A binder at this site has to satisfy two kinds of chemistry at once. The target, the acid stress-induced BolA-like protein IbaG/YrbA from Permianibacter, offers helices that mix polar and greasy side chains, alongside a strand whose exposed backbone can accept and donate hydrogen bonds.

Target sequence: MAISVEALQQRVQQAFPGDSVNATGDGYHFQLTVVSERFDGLRTVQRQQKVYAIVNDWIANGELHALTMKTLTPSEAAS

Starting nanobody: QVQLQESGGGLVQAGGSLRLTCALSERDSSIHILGWFRQPPGKEREFVASLILSSGTTHYTDSVKGRFTISRDNAENTLYLQMNSLKTEDTAVYYCAAFLWRPGDEAELKFYWGQGTQVTVSS

Numbering runs sequentially along each chain, with no antibody scheme. The structures and every effect on binding described here come from computation, not experiment. Each design mutates the working design, the best so far, and is compared with it.

The first design is H32K+W101D. In CDR1, His32 only grazes the target's Tyr52, while Trp101 in CDR3 hydrogen-bonds to the target's Gln48 and lies against Gln48, Gln49 and Tyr52. Computed binding goes down sharply, and no reliable complex emerges. Losing the broad indole ring is the likelier cause, though the mutations are not separated.

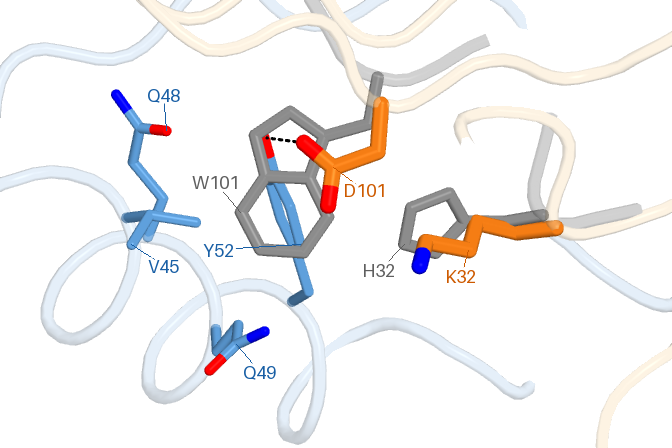
H32K+W101D near the target's Val45, Gln48, Gln49 and Tyr52, with old side chains gray, new ones orange and target residues blue. In every panel, a dashed line is a polar contact in that particular model; a bond that most other predictions lack is treated as absent in the text.

S50P changes a CDR2 serine that hydrogen-bonds to the backbone of the target's Ala60. It is expected to help, and is carried forward. Proline merely brushes Ala60, and the binder's Ile52 loses that contact, while its Phe111 reaches the target's Gly62. The interface may settle differently, but these contacts do not clearly explain the gain.

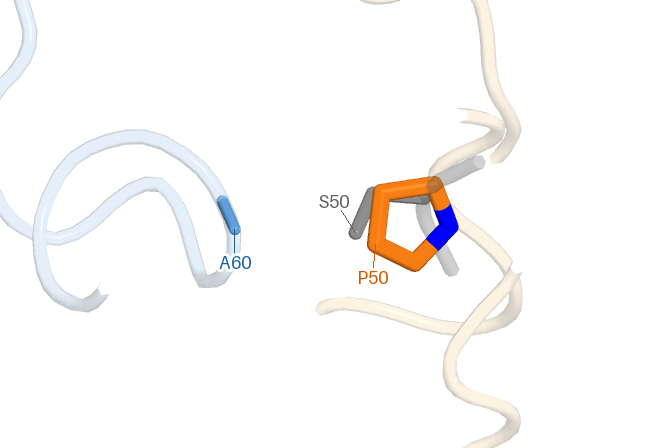
S50P beside the target's Ala60.

F111W alters a CDR3 residue that touches the target's Ile59, Gly62 and His65 and pairs with the His65 backbone. The result is a better predicted binder and the new working design. Tryptophan keeps the pairing, still contacts Ile59 and His65, and adds a hydrogen bond to the Ile59 backbone. Its ring NH, which phenylalanine lacks, probably contributes.

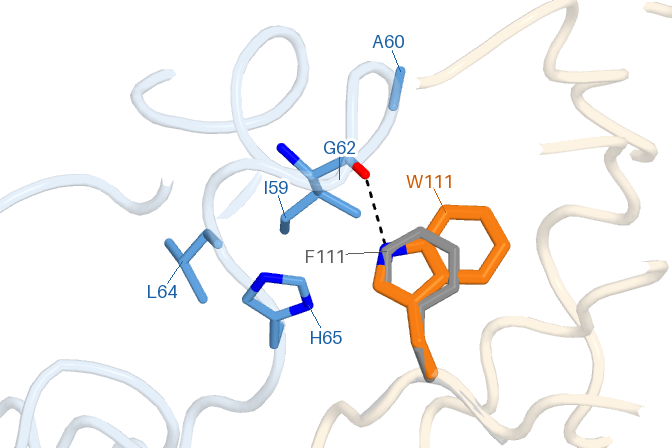
F111W with the target's Ile59, Gly62 and His65.

In CDR3, A107V enlarges an alanine that rests against the target's Gln48 and pairs with the Met69 backbone. Computed binding goes down steeply. Valine keeps both interactions and adds contact with Met69, but the binder's Leu109 loses the target's Tyr52. The branched side chain may push the loop out of its fit.

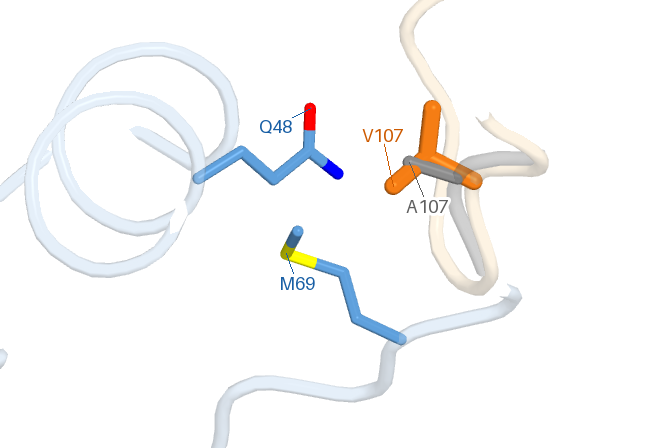
A107V with the target's Gln48 and Met69.

I33F+P50A changes Ile33 in CDR1, which skims the target's Tyr52, Ile59 and Ala60, and Pro50, now resting against Ala60. The pair is expected to hurt badly, and the model cannot place the binder with confidence. Crowding by phenylalanine is plausible, although alanine may share the blame.

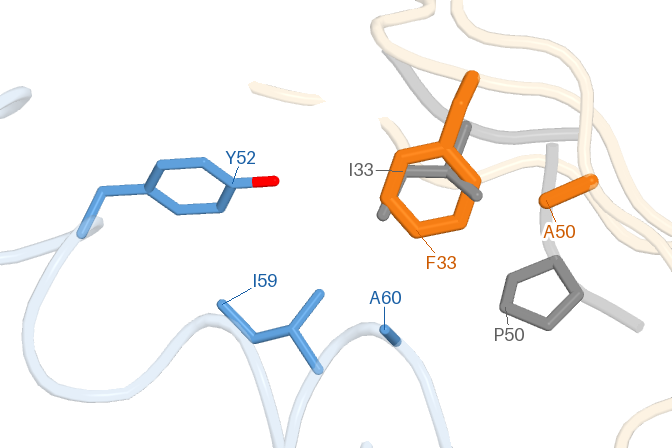
I33F+P50A near the target's Tyr52, Ile59 and Ala60.

Leu109 in CDR3 sits against the target's Tyr52 and Met69 and pairs with the Leu67 backbone. With L109Y, the design is a much poorer predicted binder and has no dependable bound structure. A long, rigid ring with a polar tip probably fits this hydrophobic spot less well than leucine.

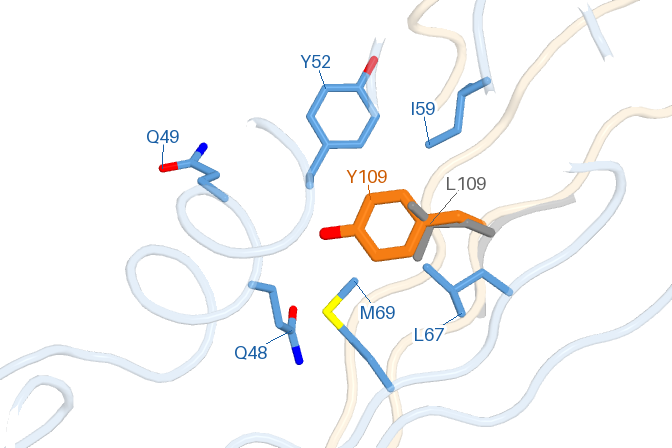
L109Y among the target's Tyr52, Ile59, Leu67 and Met69.

G104P+D105G changes neighbours in CDR3. The Gly104 backbone hydrogen-bonds to the target's Gln48, and Asp105 lightly touches Thr44, Gln48, Met69 and Lys70 on the target. Computed binding falls a long way, leaving the docking uncertain. Proline restricts the backbone and glycine loosens it, so either could upset the loop.

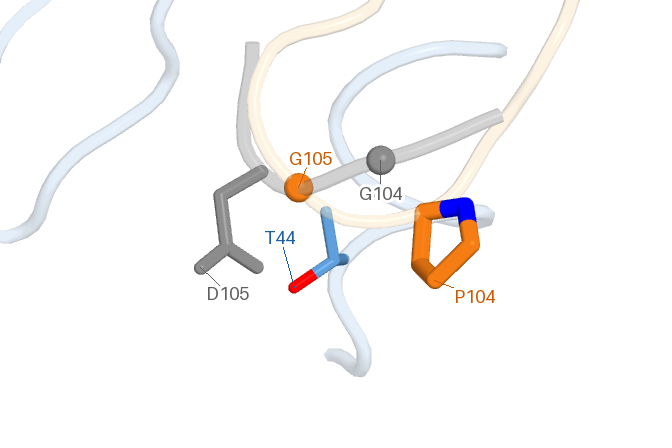
G104P+D105G near the target's Thr44.

W101R replaces the tryptophan that bonds to the target's Gln48 and covers Gln49 and Tyr52. It is expected to hurt severely, and no trustworthy complex forms. Arginine can donate hydrogen bonds, but its flexible, charged chain probably cannot stand in for a flat ring against the helix.

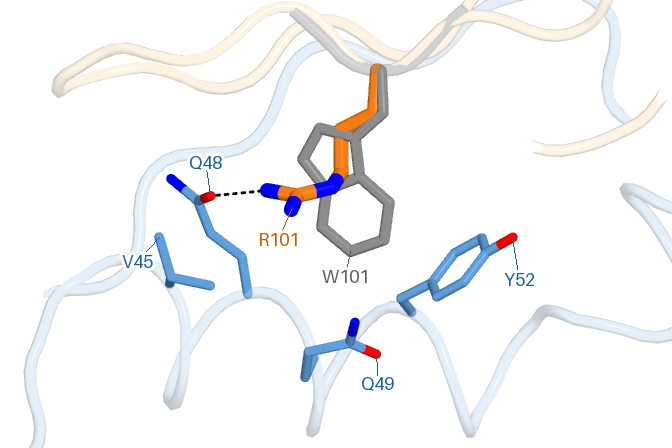
W101R with the target's Gln48, Gln49 and Tyr52.

A107L returns to the alanine beside the target's Gln48 and Met69. This is a far poorer predicted binder, with no settled placement. Together with valine, it suggests that there is little spare room where the loop meets the strand.

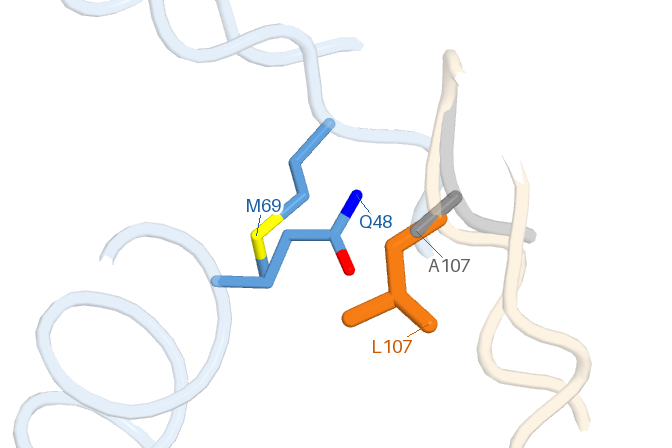
A107L with the target's Gln48 and Met69.

F99L+L109R changes CDR3 residues that both touch the target's Tyr52, with Phe99 also meeting Ile59 and Leu109 meeting Met69. Computed binding drops heavily, and the binder's position becomes unreliable. Shrinking one hydrophobic side chain and charging the other could each weaken this patch.

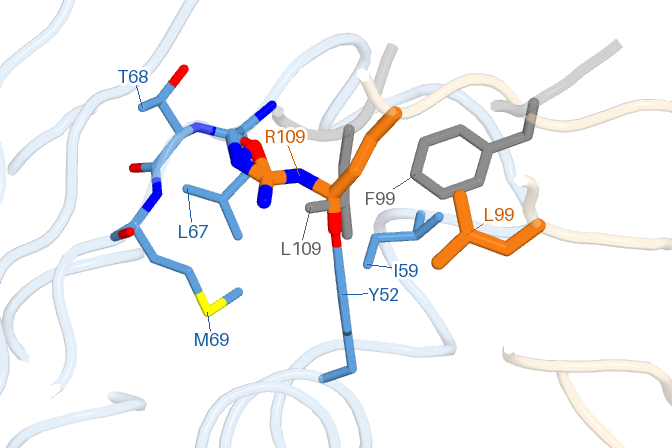
F99L+L109R near the target's Tyr52, Ile59 and Met69.

I33W puts tryptophan where isoleucine makes only glancing contact with the target's Tyr52, Ile59 and Ala60. The mutation is expected to hurt greatly, and yields no credible complex. Light contact evidently need not mean room for a large ring.

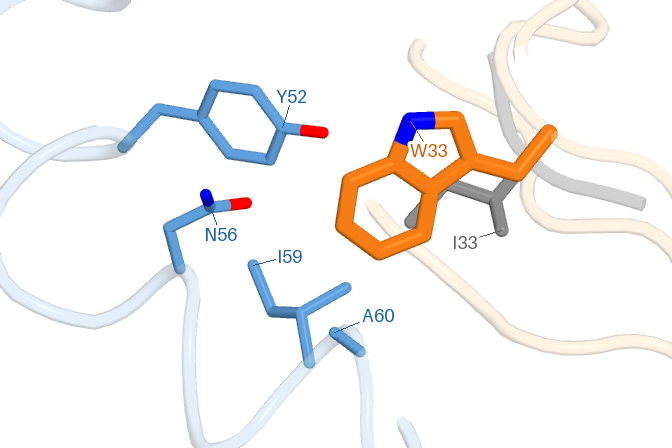
I33W near the target's Tyr52, Ile59 and Ala60.

Glu106 in CDR3 lies along the target's Thr68 and Lys70. E106Y makes a poorer predicted binder. Tyrosine keeps both contacts and even hydrogen-bonds to Lys70, so the cost may come from removing a negative charge near that lysine.

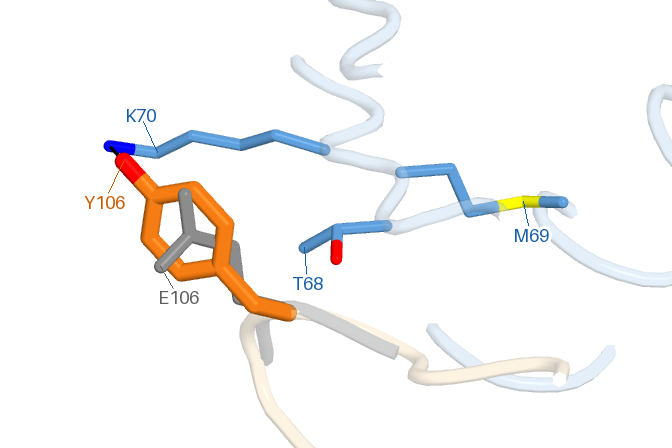
E106Y with the target's Thr68 and Lys70.

W101G removes the side chain that spans the target's Gln48, Gln49 and Tyr52. Computed binding goes down drastically, with no convincing bound arrangement. Glycine adds no charge, so the simplest reading of all the replacements here is that the ring itself matters.

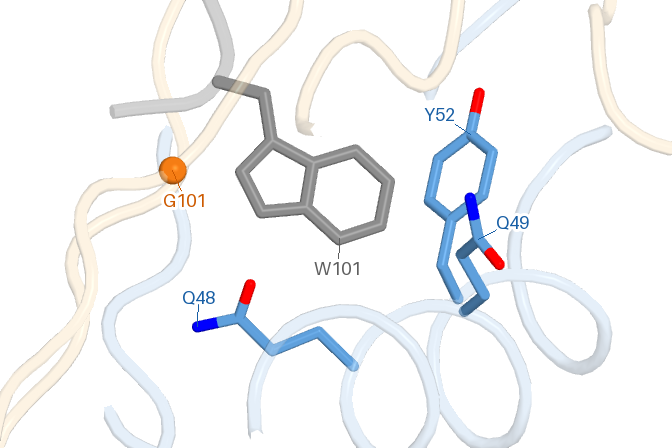
W101G with the target's Gln48, Gln49 and Tyr52.

H32R changes a histidine that by now has no steady contact with the target. It is expected to help, and joins the working design. Arginine makes no steady contact either, but the neighbouring Ile33 now sits against the target's Ala60. The effect may be indirect, through the shape of CDR1.

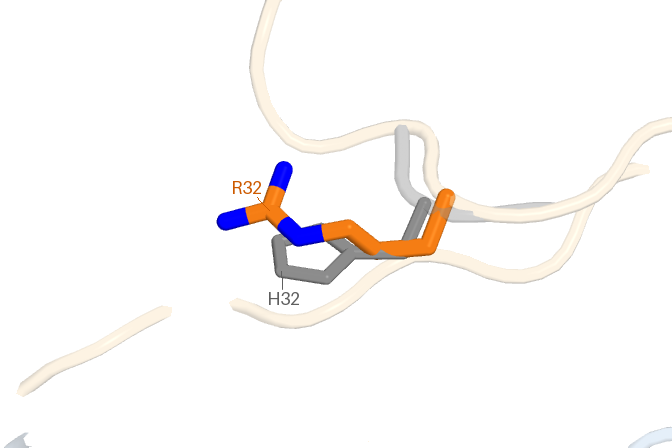
H32R, with no target residue close enough to draw.

I33V+P50S trims Ile33 and restores serine in place of Pro50, both of which touch the target's Ala60. Computed binding goes up, and both mutations are kept. Val33 only grazes the target's Tyr52 and Ile59, while Ser50 regains its hydrogen bond to the Ala60 backbone. The binder's Arg32 reaches Tyr52 and its Phe47 meets Ala60 and Gly62, although Trp111 loses its bond to Ile59. Since proline was favored earlier, the best residue at 50 may depend on its neighbours, and neither mutation can take sole credit.

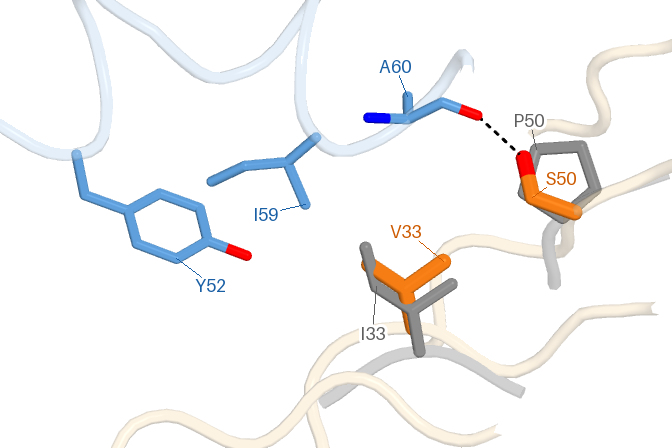
I33V+P50S with the target's Tyr52, Ile59 and Ala60.

V33F enlarges the valine that brushes the target's Tyr52 and Ile59. The design is a much poorer predicted binder. Phenylalanine does press against Tyr52, Ile59 and Ala60, but the binder's Arg32 and Phe99 both lose Tyr52. The ring seems to gain contacts at its neighbours' expense, consistent with the other aromatics tried here.

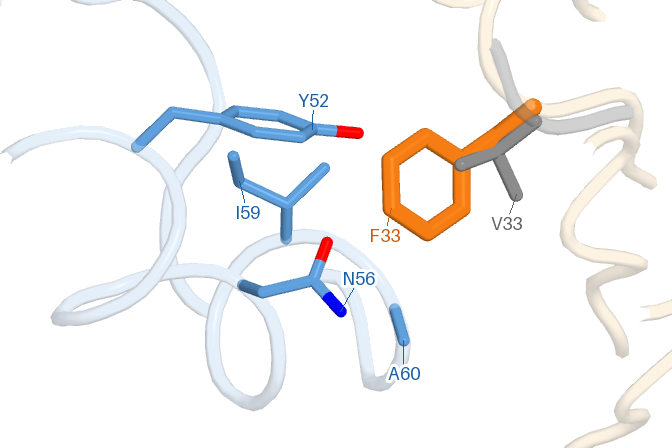
V33F with the target's Tyr52, Ile59 and Ala60.

F99V shrinks the ring that touches the target's Tyr52 and Ile59. It is expected to hurt considerably. Valine keeps only Ile59, and the binder's Leu109 loses the target's Met69. Elsewhere, the binder's Glu106 forms a salt bridge with Lys70 and its Trp111 bonds to the Ile59 backbone again, but these apparently cannot offset the looser hydrophobic packing.

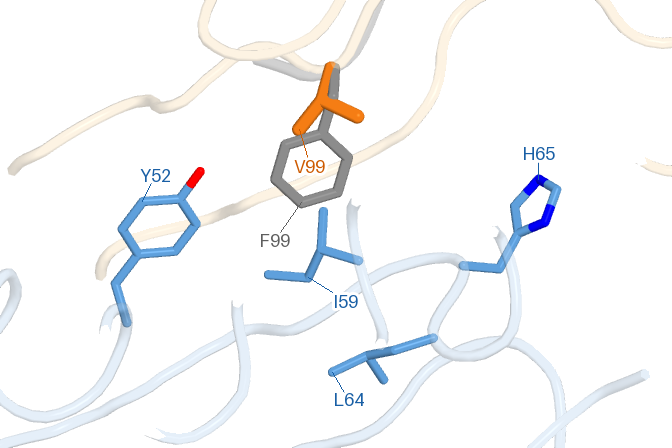
F99V near the target's Tyr52, Ile59 and His65.

The best design overall carries H32R+I33V+F111W, with serine back at position 50. It is a far better predicted binder than the start, and its interface is modelled with confidence.

Final nanobody: QVQLQESGGGLVQAGGSLRLTCALSERDSSIRVLGWFRQPPGKEREFVASLILSSGTTHYTDSVKGRFTISRDNAENTLYLQMNSLKTEDTAVYYCAAFLWRPGDEAELKWYWGQGTQVTVSS

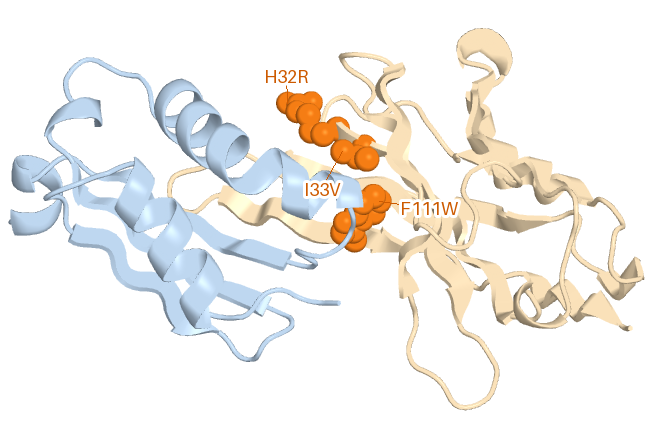
The final complex, with the target pale blue, the binder pale orange and side chains that differ from the start as orange spheres.

The predictions favor a binder whose CDR3 carries the interface, pairing the backbones of Ala107, Leu109 and Trp111 with the target's Met69, Leu67 and His65. Against the target's helical surface, they favor tryptophan at 101 over Gln48 and Gln49, phenylalanine at 99 against Tyr52 and Ile59, and leucine at 109 between Tyr52 and Met69. Binder position 107 does best small, 106 prefers glutamate to tyrosine near the target's Lys70, and 111 prefers tryptophan to phenylalanine.

Outside CDR3, the predictions favor arginine at 32 and a modest aliphatic side chain at 33, with valine there accompanied by Ser50 bonding to the target's Ala60 backbone. They disfavor aromatic rings at 33, extra bulk at 107, tyrosine at 109, loss of the rings at 99 and 101, and reworking the Gly104 and Asp105 pair. A new contact is of little predicted value here if it disturbs the packing around it.